# Antibody substitutions against an Smr domain-containing protein

Target, an Smr domain-containing protein: MSSHILDLHGYRHHEVDLAVENFIYLNQEEMPLTIICGNSEKMLSLVRIVLDRSNAEYYDGEGYEYGQIKVHRLI

Starting antibody Fv, numbered sequentially along each chain: VH: EVQLQQSGAELVKPGASVKLSCKASGYTFTDKHMHWVKQRPGRGLEWIGRIYPKNGITKYNEKFKSKATLTVDKPSSTAYMQLSSLTSEDSAVYYCARDNRSLKSILDYWGQGTTLTVSS VL: QAVVTQESALTTSPGETVTLTCRSSTGAVTTANYANWVQEKPDHLFTGLIGGTSNRLPGVPARFSGSLIGNKAALTITGAQTEDEAIYFCALLYNSLVVFGGGTKLTVL

Predicted complex (target, then binder):
């Protein structure tokens, strides 16, 4: 898998917190990072909670990139 | 060549504080996190925490949050760990170790360890 | 707090293949845990071997490999040598915190 993409398809919601926080910690040299959340508002919300906690600068994907979050830096 | 040179052995009294050092060379000090690890005989390894030298941000194992304080001095490429209110439970060998995030390694190079003995 | 469990001790012979395992109390170990393996030789000589489940670090002999087997991280030594007698620790990442296993003492007879 690419070191700048985390695909959360198939993840249970309780696994997301760990996976996202580990991913951004260990891959921050390869920013921008892409987190693929699918069409789940719950998954997007869980990811945003981790990113906010980590003081990350991120943007939601729009249009055909809906369900993706792009992480540009850790502040 | 990457090297982490730690300070010498310490013999201290209970209740005192000690500051251990770890001087890095062979890489850009501010590019990698520095981790600290405790080893007691027969007890394996315990992760204490880490510091990012670029900005001084730390992360601690909750068990050590009131015991250890991690700092860095960028000009000398040296990481420090202060241990406070020492007890016999703090007698151990302490290591610094560098991460290498491009290889997803938390602990690729290690210092030689500093033996701390807390004795009355 | 997660507990990471390793075999306490294993014995092998020169030329044999041996596999050490690393289990998480919280569930299956996956690539999201970024398993690391570290070797301790006498006089507190620590050397990183494997990062991110399977990435061999520079200078580490090719006989060392990392993988996931079942629900555990694994370190395999293919063609063990007498100098591989050491204590091996795994470390797993939980929300950017590091948890070590108890260590496996490998004896090569």
């Amino acid at each position: 898998m690419s070191s700048h993409i985390l695909d959360l398809h198939g993840y249970r919601h309780h696994e997301v917190d760990l996976a996202v926080e580990n991913f951004i910690y260990l891959n921050q040299e390869e920013m921008p990072l892409t987190i693929i959340c699918g069409n789940s508002e719950k998954m997007l919300s869980l990811v945003r909670i981790v990113l906010d906690r980590s003081n990350a600068e991120y943007y939601d994907g729009e249009g055909y990139e809906y369900g993706q979050i792009k992480v540009h830096r850790l502040i | 060549e990457v090297q982490l040179q730690q300070s010498g052995a310490e013999l201290v009294k209970p209740g005192a504080s000690v500051k251990l050092s770890c001087k890095a060379s062979g890489y850009t000090f501010t590019d990698k996190h520095m981790h600290w690890v405790k080893q007691r005989p027969g007890r394996g390894l315990e992760w204490i925490g880490r510091i990012y030298p670029k900005n001084g941000i730390t992360k601690y194992n909750e068990k050590f949050k009131s015991k250890a304080t991690l700092t860095v001095d960028k000009p000398s490429s040296t990481a420090y760990m202060q241990l406070s209110s020492l007890t016999s439970e703090d007698s151990a060998v302490y290591y610094c170790a560098r991460d290498n995030r491009s290889l997803k390694s938390i602990l690729d190079y290690w210092g030689q360890g500093t033996t701390l003995t807390v004795s009355s | 707090q997660a507990v990471v469990t390793q075999e306490s001790a294993l014995t092998t012979s020169p030329g044999e293949t041996v596999t050490l395992t690393c289990r998480s109390s919280t569930g299956a170990v996956t690539t999201a845990n970024y398993a690391n393996w570290v070797q301790e030789k006498p006089d507190h000589l620590f050397t990183g071997l494997i990062g991110g489940t399977s990435n061999r670090l520079p200078g580490v002999p090719a006989r060392f490999s990392g993988s996931l087997i079942g629900n555990k991280a694994a370190l395999t030594i293919t063609g063990a040598q007498t100098e591989d007698e050491a204590i091996y620790f795994c470390a797993l990442l939980y929300n950017s915190l590091v948890v070590f296993g108890g260590g496996t003492k490998l004896t090569v007879l």

Every structure and binding outcome here comes from prediction, and none from measurement.

## Trial 1: heavy-chain K104R + light-chain Y94I

Heavy-chain Lys104 (CDR-H3) hydrogen-bonds to target Asn27, and light-chain Tyr94 (CDR-L3) rests against target Leu18. Could K104R + Y94I give the binder a tighter hold?

Result: No, the predicted hold is far looser than the starting design's. No reliable binding arrangement emerges, and either substitution could be responsible.

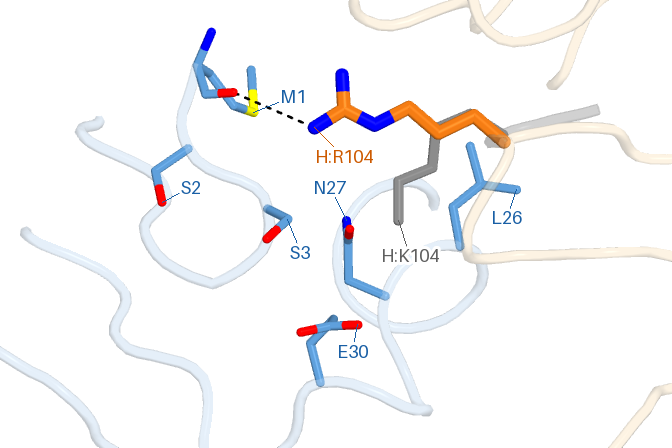
Heavy-chain K104R near target Leu26 and Asn27, with the old side chain gray, the new one orange and target residues blue. In every panel, a dashed line is a polar contact in that particular model; the text follows the consensus of the predictions, so the two can differ.

## Trial 2: heavy-chain K104W

Tryptophan alone replaces the lysine bonded to target Asn27. Is this variant expected to keep, gain or lose binding?

Result: It is likely to gain binding, and becomes the current lead. Trp104 keeps the Asn27 bond and packs against target Met1 and Ser3, so its broad ring probably adds useful buried surface. Heavy-chain Tyr52 also gains a hydrogen bond to target Glu29, and light-chain Asn95 packs against target Glu21.

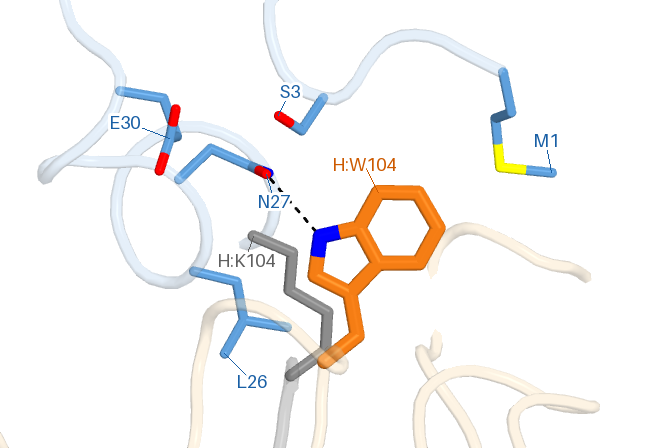
Heavy-chain K104W near target Met1, Ser3 and Asn27.

## Trial 3: heavy-chain R101V + light-chain L93H

Heavy-chain Arg101 (CDR-H3) lies against target Leu26, Gln28 and Glu29, forming a salt bridge with the last. Light-chain Leu93 (CDR-L3) contacts target Asn22, Tyr25 and Leu26. Would R101V + L93H tighten or loosen the grip?

Result: The predicted grip is much looser than the current lead's, with no dependable placement. Polar histidine may suit leucine's largely nonpolar surroundings poorly, but its effect is not isolated.

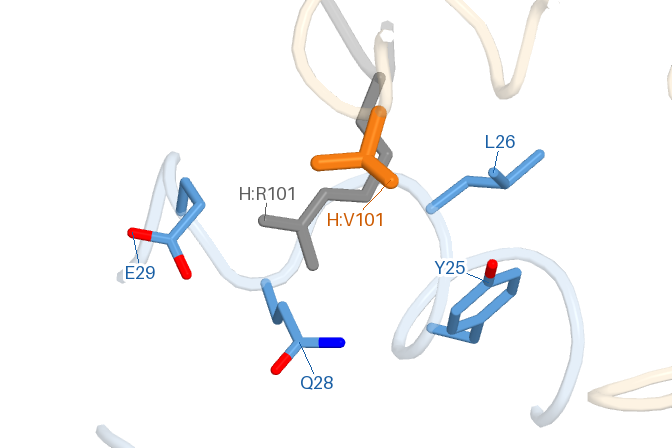
Heavy-chain R101V, overlaid on the earlier pose, near target Leu26, Gln28 and Glu29.

## Trial 4: light-chain Y34I

Light-chain Tyr34 (CDR-L1) packs against target Asn22 and Leu26 and hydrogen-bonds to Asn27. Statement: Y34I would impair recognition. True?

Result: True, predicted recognition is severely impaired. Ile34 touches target Asn22, Tyr25 and Leu26 but cannot make the Asn27 bond. The binder shifts: heavy-chain Arg101 gains a bond to the target's Leu26 backbone, while heavy-chain His35 and Asp99 lose theirs to Tyr25, and heavy-chain Tyr52 its bond to Glu29. Tyrosine's ring and hydroxyl probably help position the whole interface.

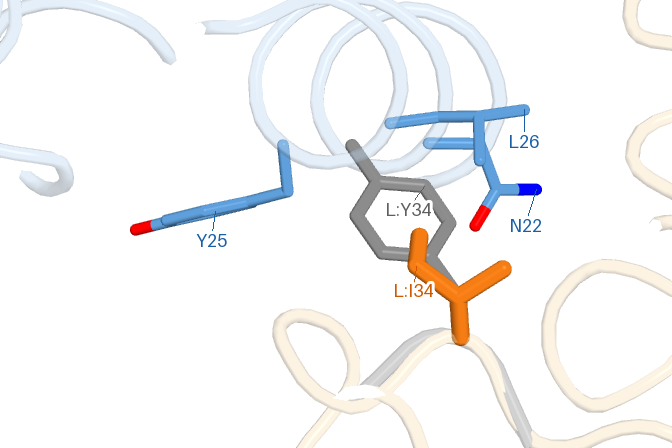
Light-chain Y34I near target Asn22, Tyr25 and Leu26, with the old binder overlaid on the new pose.

## Trial 5: heavy-chain Y52G + light-chain L93F

Heavy-chain Tyr52 (CDR-H2) hydrogen-bonds to target Glu29, while light-chain Leu93 sits against target Asn22, Tyr25 and Leu26. If Y52G + L93F is introduced, does binding go down?

Result: Yes, predicted binding drops sharply, and the binder's position becomes uncertain. Phenylalanine may crowd the site and glycine may loosen its loop, but the two cannot be separated.

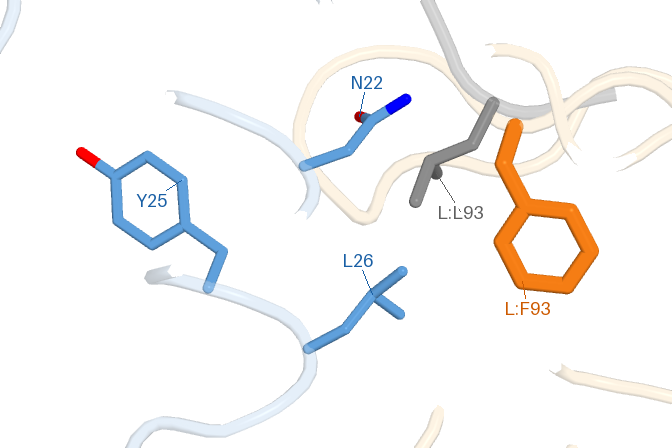
Light-chain L93F near target Asn22, Tyr25 and Leu26.

## Trial 6: light-chain L93V

Besides packing against target Asn22, Tyr25 and Leu26, light-chain Leu93 makes a backbone hydrogen bond with Asn22. Could valine give a tighter hold?

Result: No, the modelled hold is far looser, and no convincing complex forms. Valine is also hydrophobic, but it is shorter and branches nearer the backbone, suggesting that leucine's shape matters.

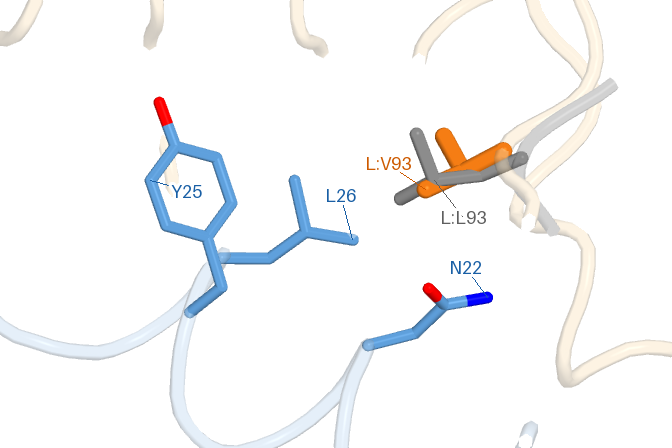
Light-chain L93V near target Asn22, Tyr25 and Leu26.

## Trial 7: light-chain S96D

Light-chain Ser96 (CDR-L3) touches target Tyr25 and makes a backbone hydrogen bond with Asn22. Should S96D keep, gain or lose binding?

Result: It is likely to lose much of its binding, and cannot be placed reliably. Aspartate plausibly brings unwelcome bulk and negative charge near target Glu21.

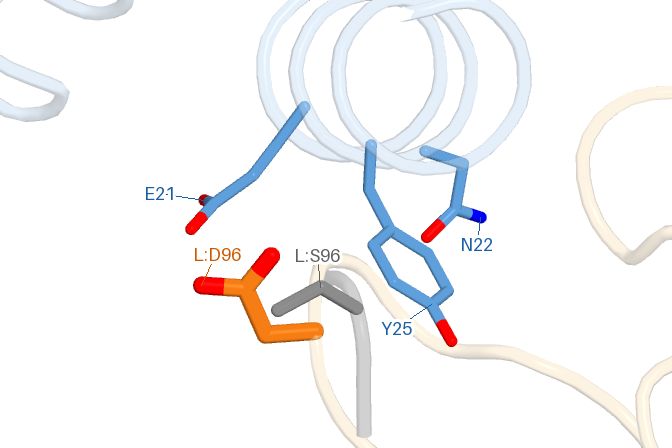
Light-chain S96D, overlaid on the earlier pose, near target Glu21, Asn22 and Tyr25.

## Trial 8: heavy-chain R101Y + light-chain L93Q

Heavy-chain Arg101 pairs with target Glu29, and light-chain Leu93 packs against target Tyr25 and Leu26. Would R101Y + L93Q tighten or loosen the grip?

Result: It is predicted to loosen it greatly, leaving the arrangement unresolved. Losing leucine could suffice, given L93V, so this says little about position 101.

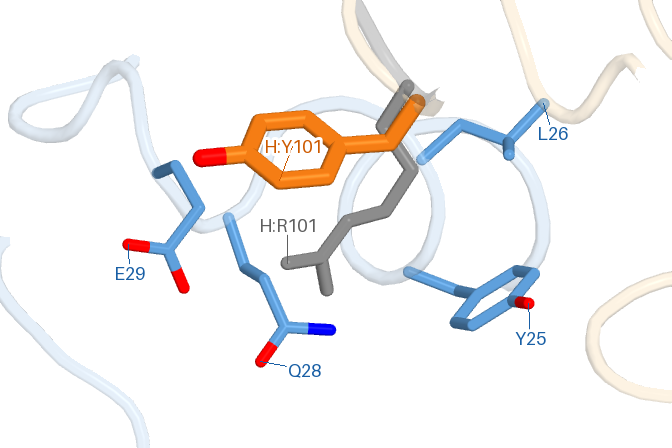
Heavy-chain R101Y, overlaid on the earlier pose, near target Leu26, Gln28 and Glu29.

## Trial 9: heavy-chain R50Q + Y52I

In CDR-H2, Arg50 lies against target Tyr25 and Tyr52 bonds to target Glu29. Statement: R50Q + Y52I would impair recognition. True?

Result: True, computed recognition is much poorer, with no trustworthy pose. Shortening Arg50 may leave target Tyr25 less enclosed, though Y52I could contribute.

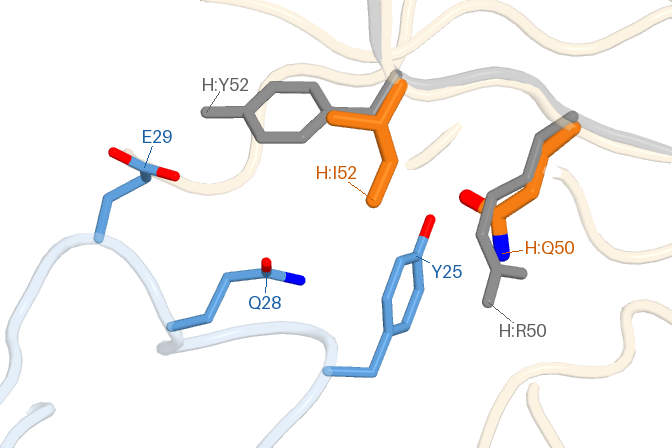
Heavy-chain R50Q + Y52I, overlaid on the earlier pose, near target Tyr25, Gln28 and Glu29.

## Trial 10: heavy-chain Y52F + light-chain L93I

Y52F removes the hydroxyl from the tyrosine bonded to target Glu29, and L93I reshapes the residue touching target Asn22, Tyr25 and Leu26. Does binding go down?

Result: Yes, predicted binding falls steeply. Phe52 makes no lasting contact, Ile93 retains only Asn22, and heavy-chain His35 loses its bond to target Tyr25. This again hints that leucine's shape matters, although neither substitution is isolated.

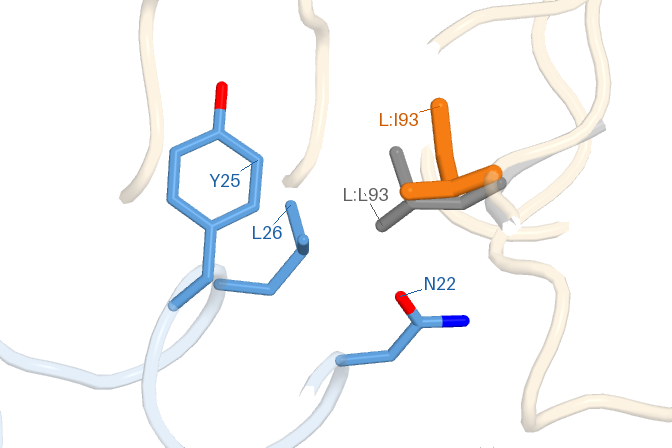
Light-chain L93I near target Asn22, Tyr25 and Leu26.

## Trial 11: light-chain Y94D

Light-chain Tyr94 rests against target Leu18. Could aspartate give a tighter hold?

Result: No, a far looser hold is predicted, without a credible bound position. A small, charged side chain is probably a poor replacement for a ring beside hydrophobic Leu18.

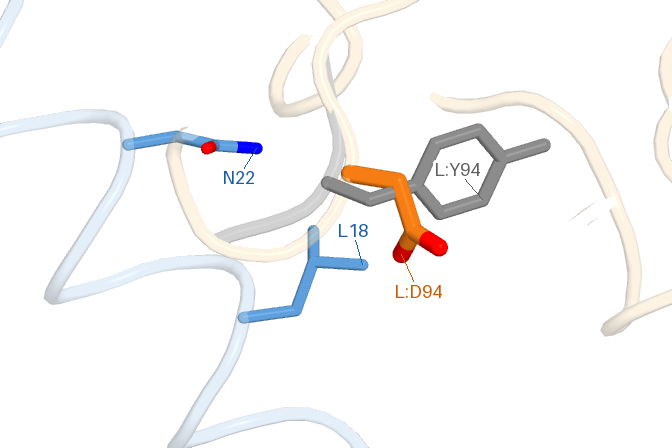
Light-chain Y94D, overlaid on the earlier pose, near target Leu18 and Asn22.

## Trial 12: heavy-chain Y52T + R101G

Tyr52 and Arg101 both engage target Glu29, and Arg101 also touches Leu26 and Gln28. Is Y52T + R101G expected to keep, gain or lose binding?

Result: It is likely to gain binding, and becomes the current lead, carrying K104W along. Thr52 has no persistent contact and Gly101 only grazes target Leu26. However, heavy-chain Trp104 now packs against target Leu26 and Asn27, and heavy-chain Ile106 against Leu26. Glycine may let CDR-H3 settle closer, though the credit belongs to the pair. Arg101's salt bridge appears dispensable.

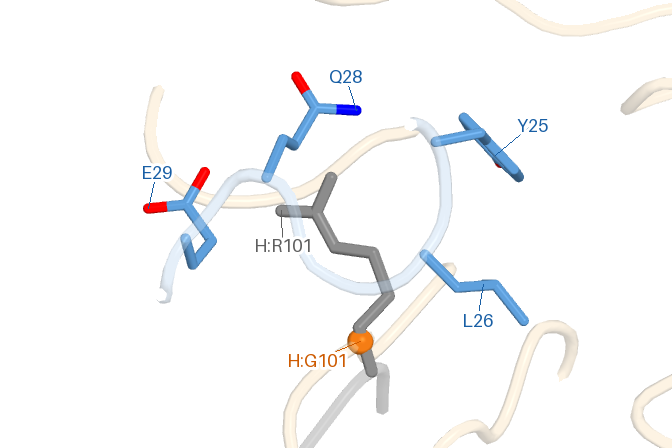
Heavy-chain R101G near target Leu26, Gln28 and Glu29.

## Trial 13: heavy-chain R50Y + light-chain Y34R

Heavy-chain Arg50 touches target Tyr25. Light-chain Tyr34 now packs against target Asn22, Phe23 and Leu26 and bonds to Asn27. Would R50Y + Y34R tighten or loosen the grip?

Result: The predicted grip loosens drastically, and no clear docking emerges. Arginine may fit badly against Phe23 and Leu26, but R50Y could also be responsible.

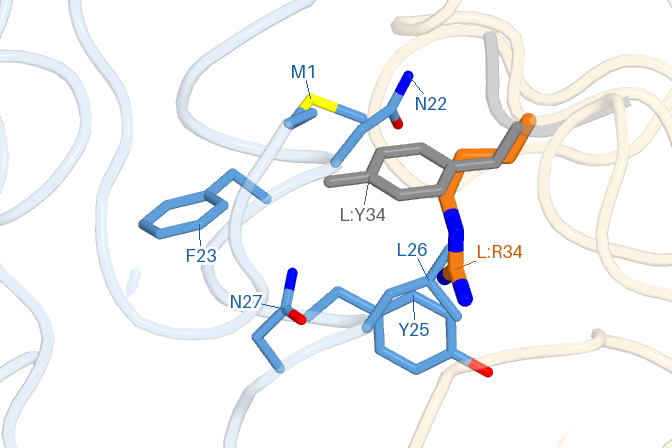
Light-chain Y34R, overlaid on the earlier pose, near target Asn22, Phe23, Leu26 and Asn27.

## Trial 14: heavy-chain T52Y + L103N

Neither Thr52 nor Leu103 (CDR-H3) consistently touches the target. Statement: T52Y + L103N would impair recognition. True?

Result: Not true; predicted recognition improves, making this the current lead. The restored Tyr52 packs against target Gln28, while Asn103 makes no stable contact. Heavy-chain Lys32 gains packing and a salt bridge with target Glu29, though heavy-chain Asp31 brings a like charge close by. Trp104 loses its packing on Asn27, and Ile106 on Leu26. The new Gln28 and Glu29 contacts may outweigh these costs, but any role for Asn103 is unexplained.

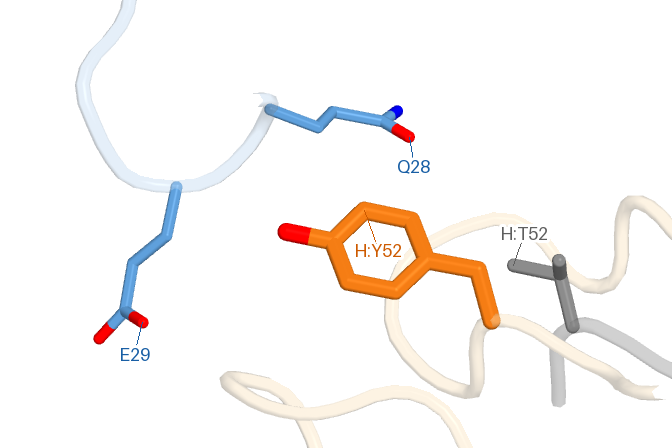
Heavy-chain T52Y near target Gln28 and Glu29.

## Trial 15: heavy-chain Y52Q

Heavy-chain Tyr52 now rests against target Gln28. If glutamine replaces it, does binding go down?

Result: Yes, predicted binding drops. Gln52 only brushes target Tyr25 and Gln28, and heavy-chain Lys32 and Asp31 no longer engage Glu29. Heavy-chain His33 and Arg50 gain hydrogen bonds to target Tyr25, and Trp104 touches target Ser2, without making up the loss. In this design, the ring probably steadies the Gln28 and Glu29 contacts.

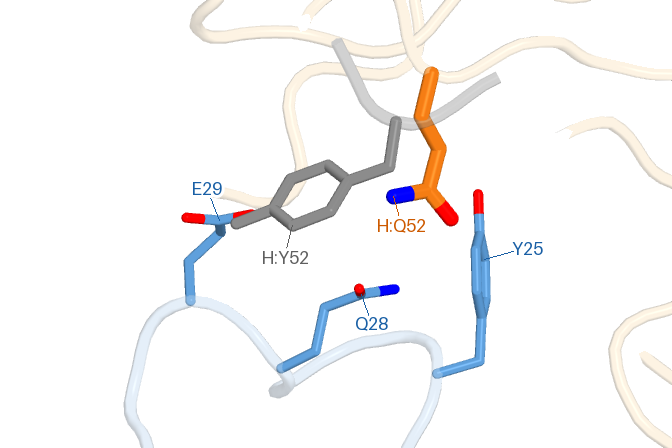
Heavy-chain Y52Q near target Tyr25, Gln28 and Glu29.

## Trial 16: heavy-chain K32H + light-chain N95I

Heavy-chain Lys32 (CDR-H1) pairs with target Glu29. Light-chain Asn95 (CDR-L3) hydrogen-bonds to target Asp17 and Glu21, touches Leu18 and makes a backbone bond with Asn22. Could K32H + N95I give a tighter hold?

Result: No, the predicted hold is much looser. His32 loses steady contact. Ile95 keeps the backbone bond and Leu18 contact but merely packs against the two acids, and light-chain Leu93 loses target Leu26. Both substitutions remove polar partners for acidic residues, so either may be costly.

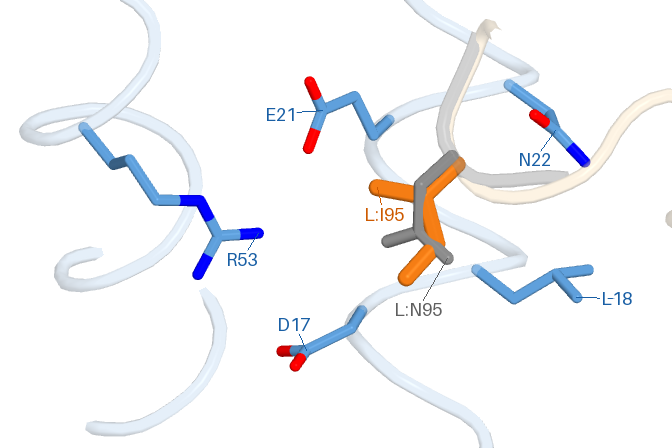
Light-chain N95I near target Asp17, Leu18, Glu21 and Asn22.

## The final design

The best design comes from trial 14 and carries heavy-chain R101G + L103N + K104W. It is predicted to bind far better than the start, with a confidently modelled interface.

Final sequence: VH: EVQLQQSGAELVKPGASVKLSCKASGYTFTDKHMHWVKQRPGRGLEWIGRIYPKNGITKYNEKFKSKATLTVDKPSSTAYMQLSSLTSEDSAVYYCARDNGSNWSILDYWGQGTTLTVSS VL: QAVVTQESALTTSPGETVTLTCRSSTGAVTTANYANWVQEKPDHLFTGLIGGTSNRLPGVPARFSGSLIGNKAALTITGAQTEDEAIYFCALLYNSLVVFGGGTKLTVL

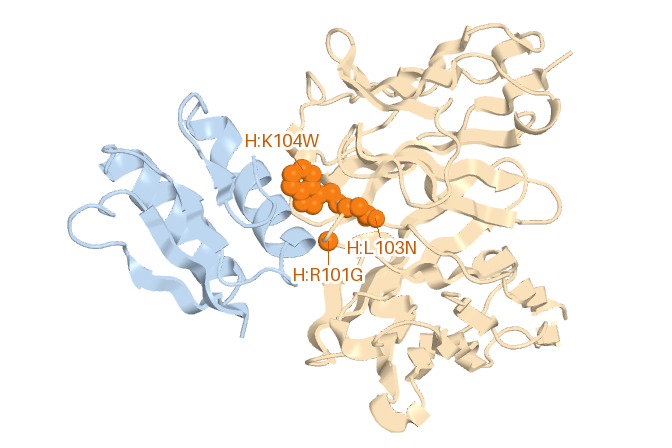
The final complex, with the target pale blue, the binder pale orange and side chains differing from the start as orange spheres.

## What this target wants

The predictions favor a binder that grips the target's helical face from Asp17 to Asn27. Heavy-chain His33, His35, Arg50 and Asp99 surround target Tyr25, with His35 and Asp99 supplying hydrogen bonds. On the light chain, the favored residues are leucine at 93, small, neutral serine at 96, and tyrosine at 34, which combines packing with a bond to target Asn27.

Toward the edges, the models favor tryptophan at heavy-chain 104 and, alongside Gly101, tyrosine at heavy-chain 52. Target acids appear best met by polar or positive partners: light-chain Asn95 for Asp17 and Glu21, heavy-chain Lys59 for Glu21, and heavy-chain Lys32 for Glu29.

The predictions argue against reshaping light-chain Leu93, replacing light-chain Tyr34, or placing aspartate at light-chain 94 or 96. All the predicted gains come from heavy-chain substitutions that leave those positions intact.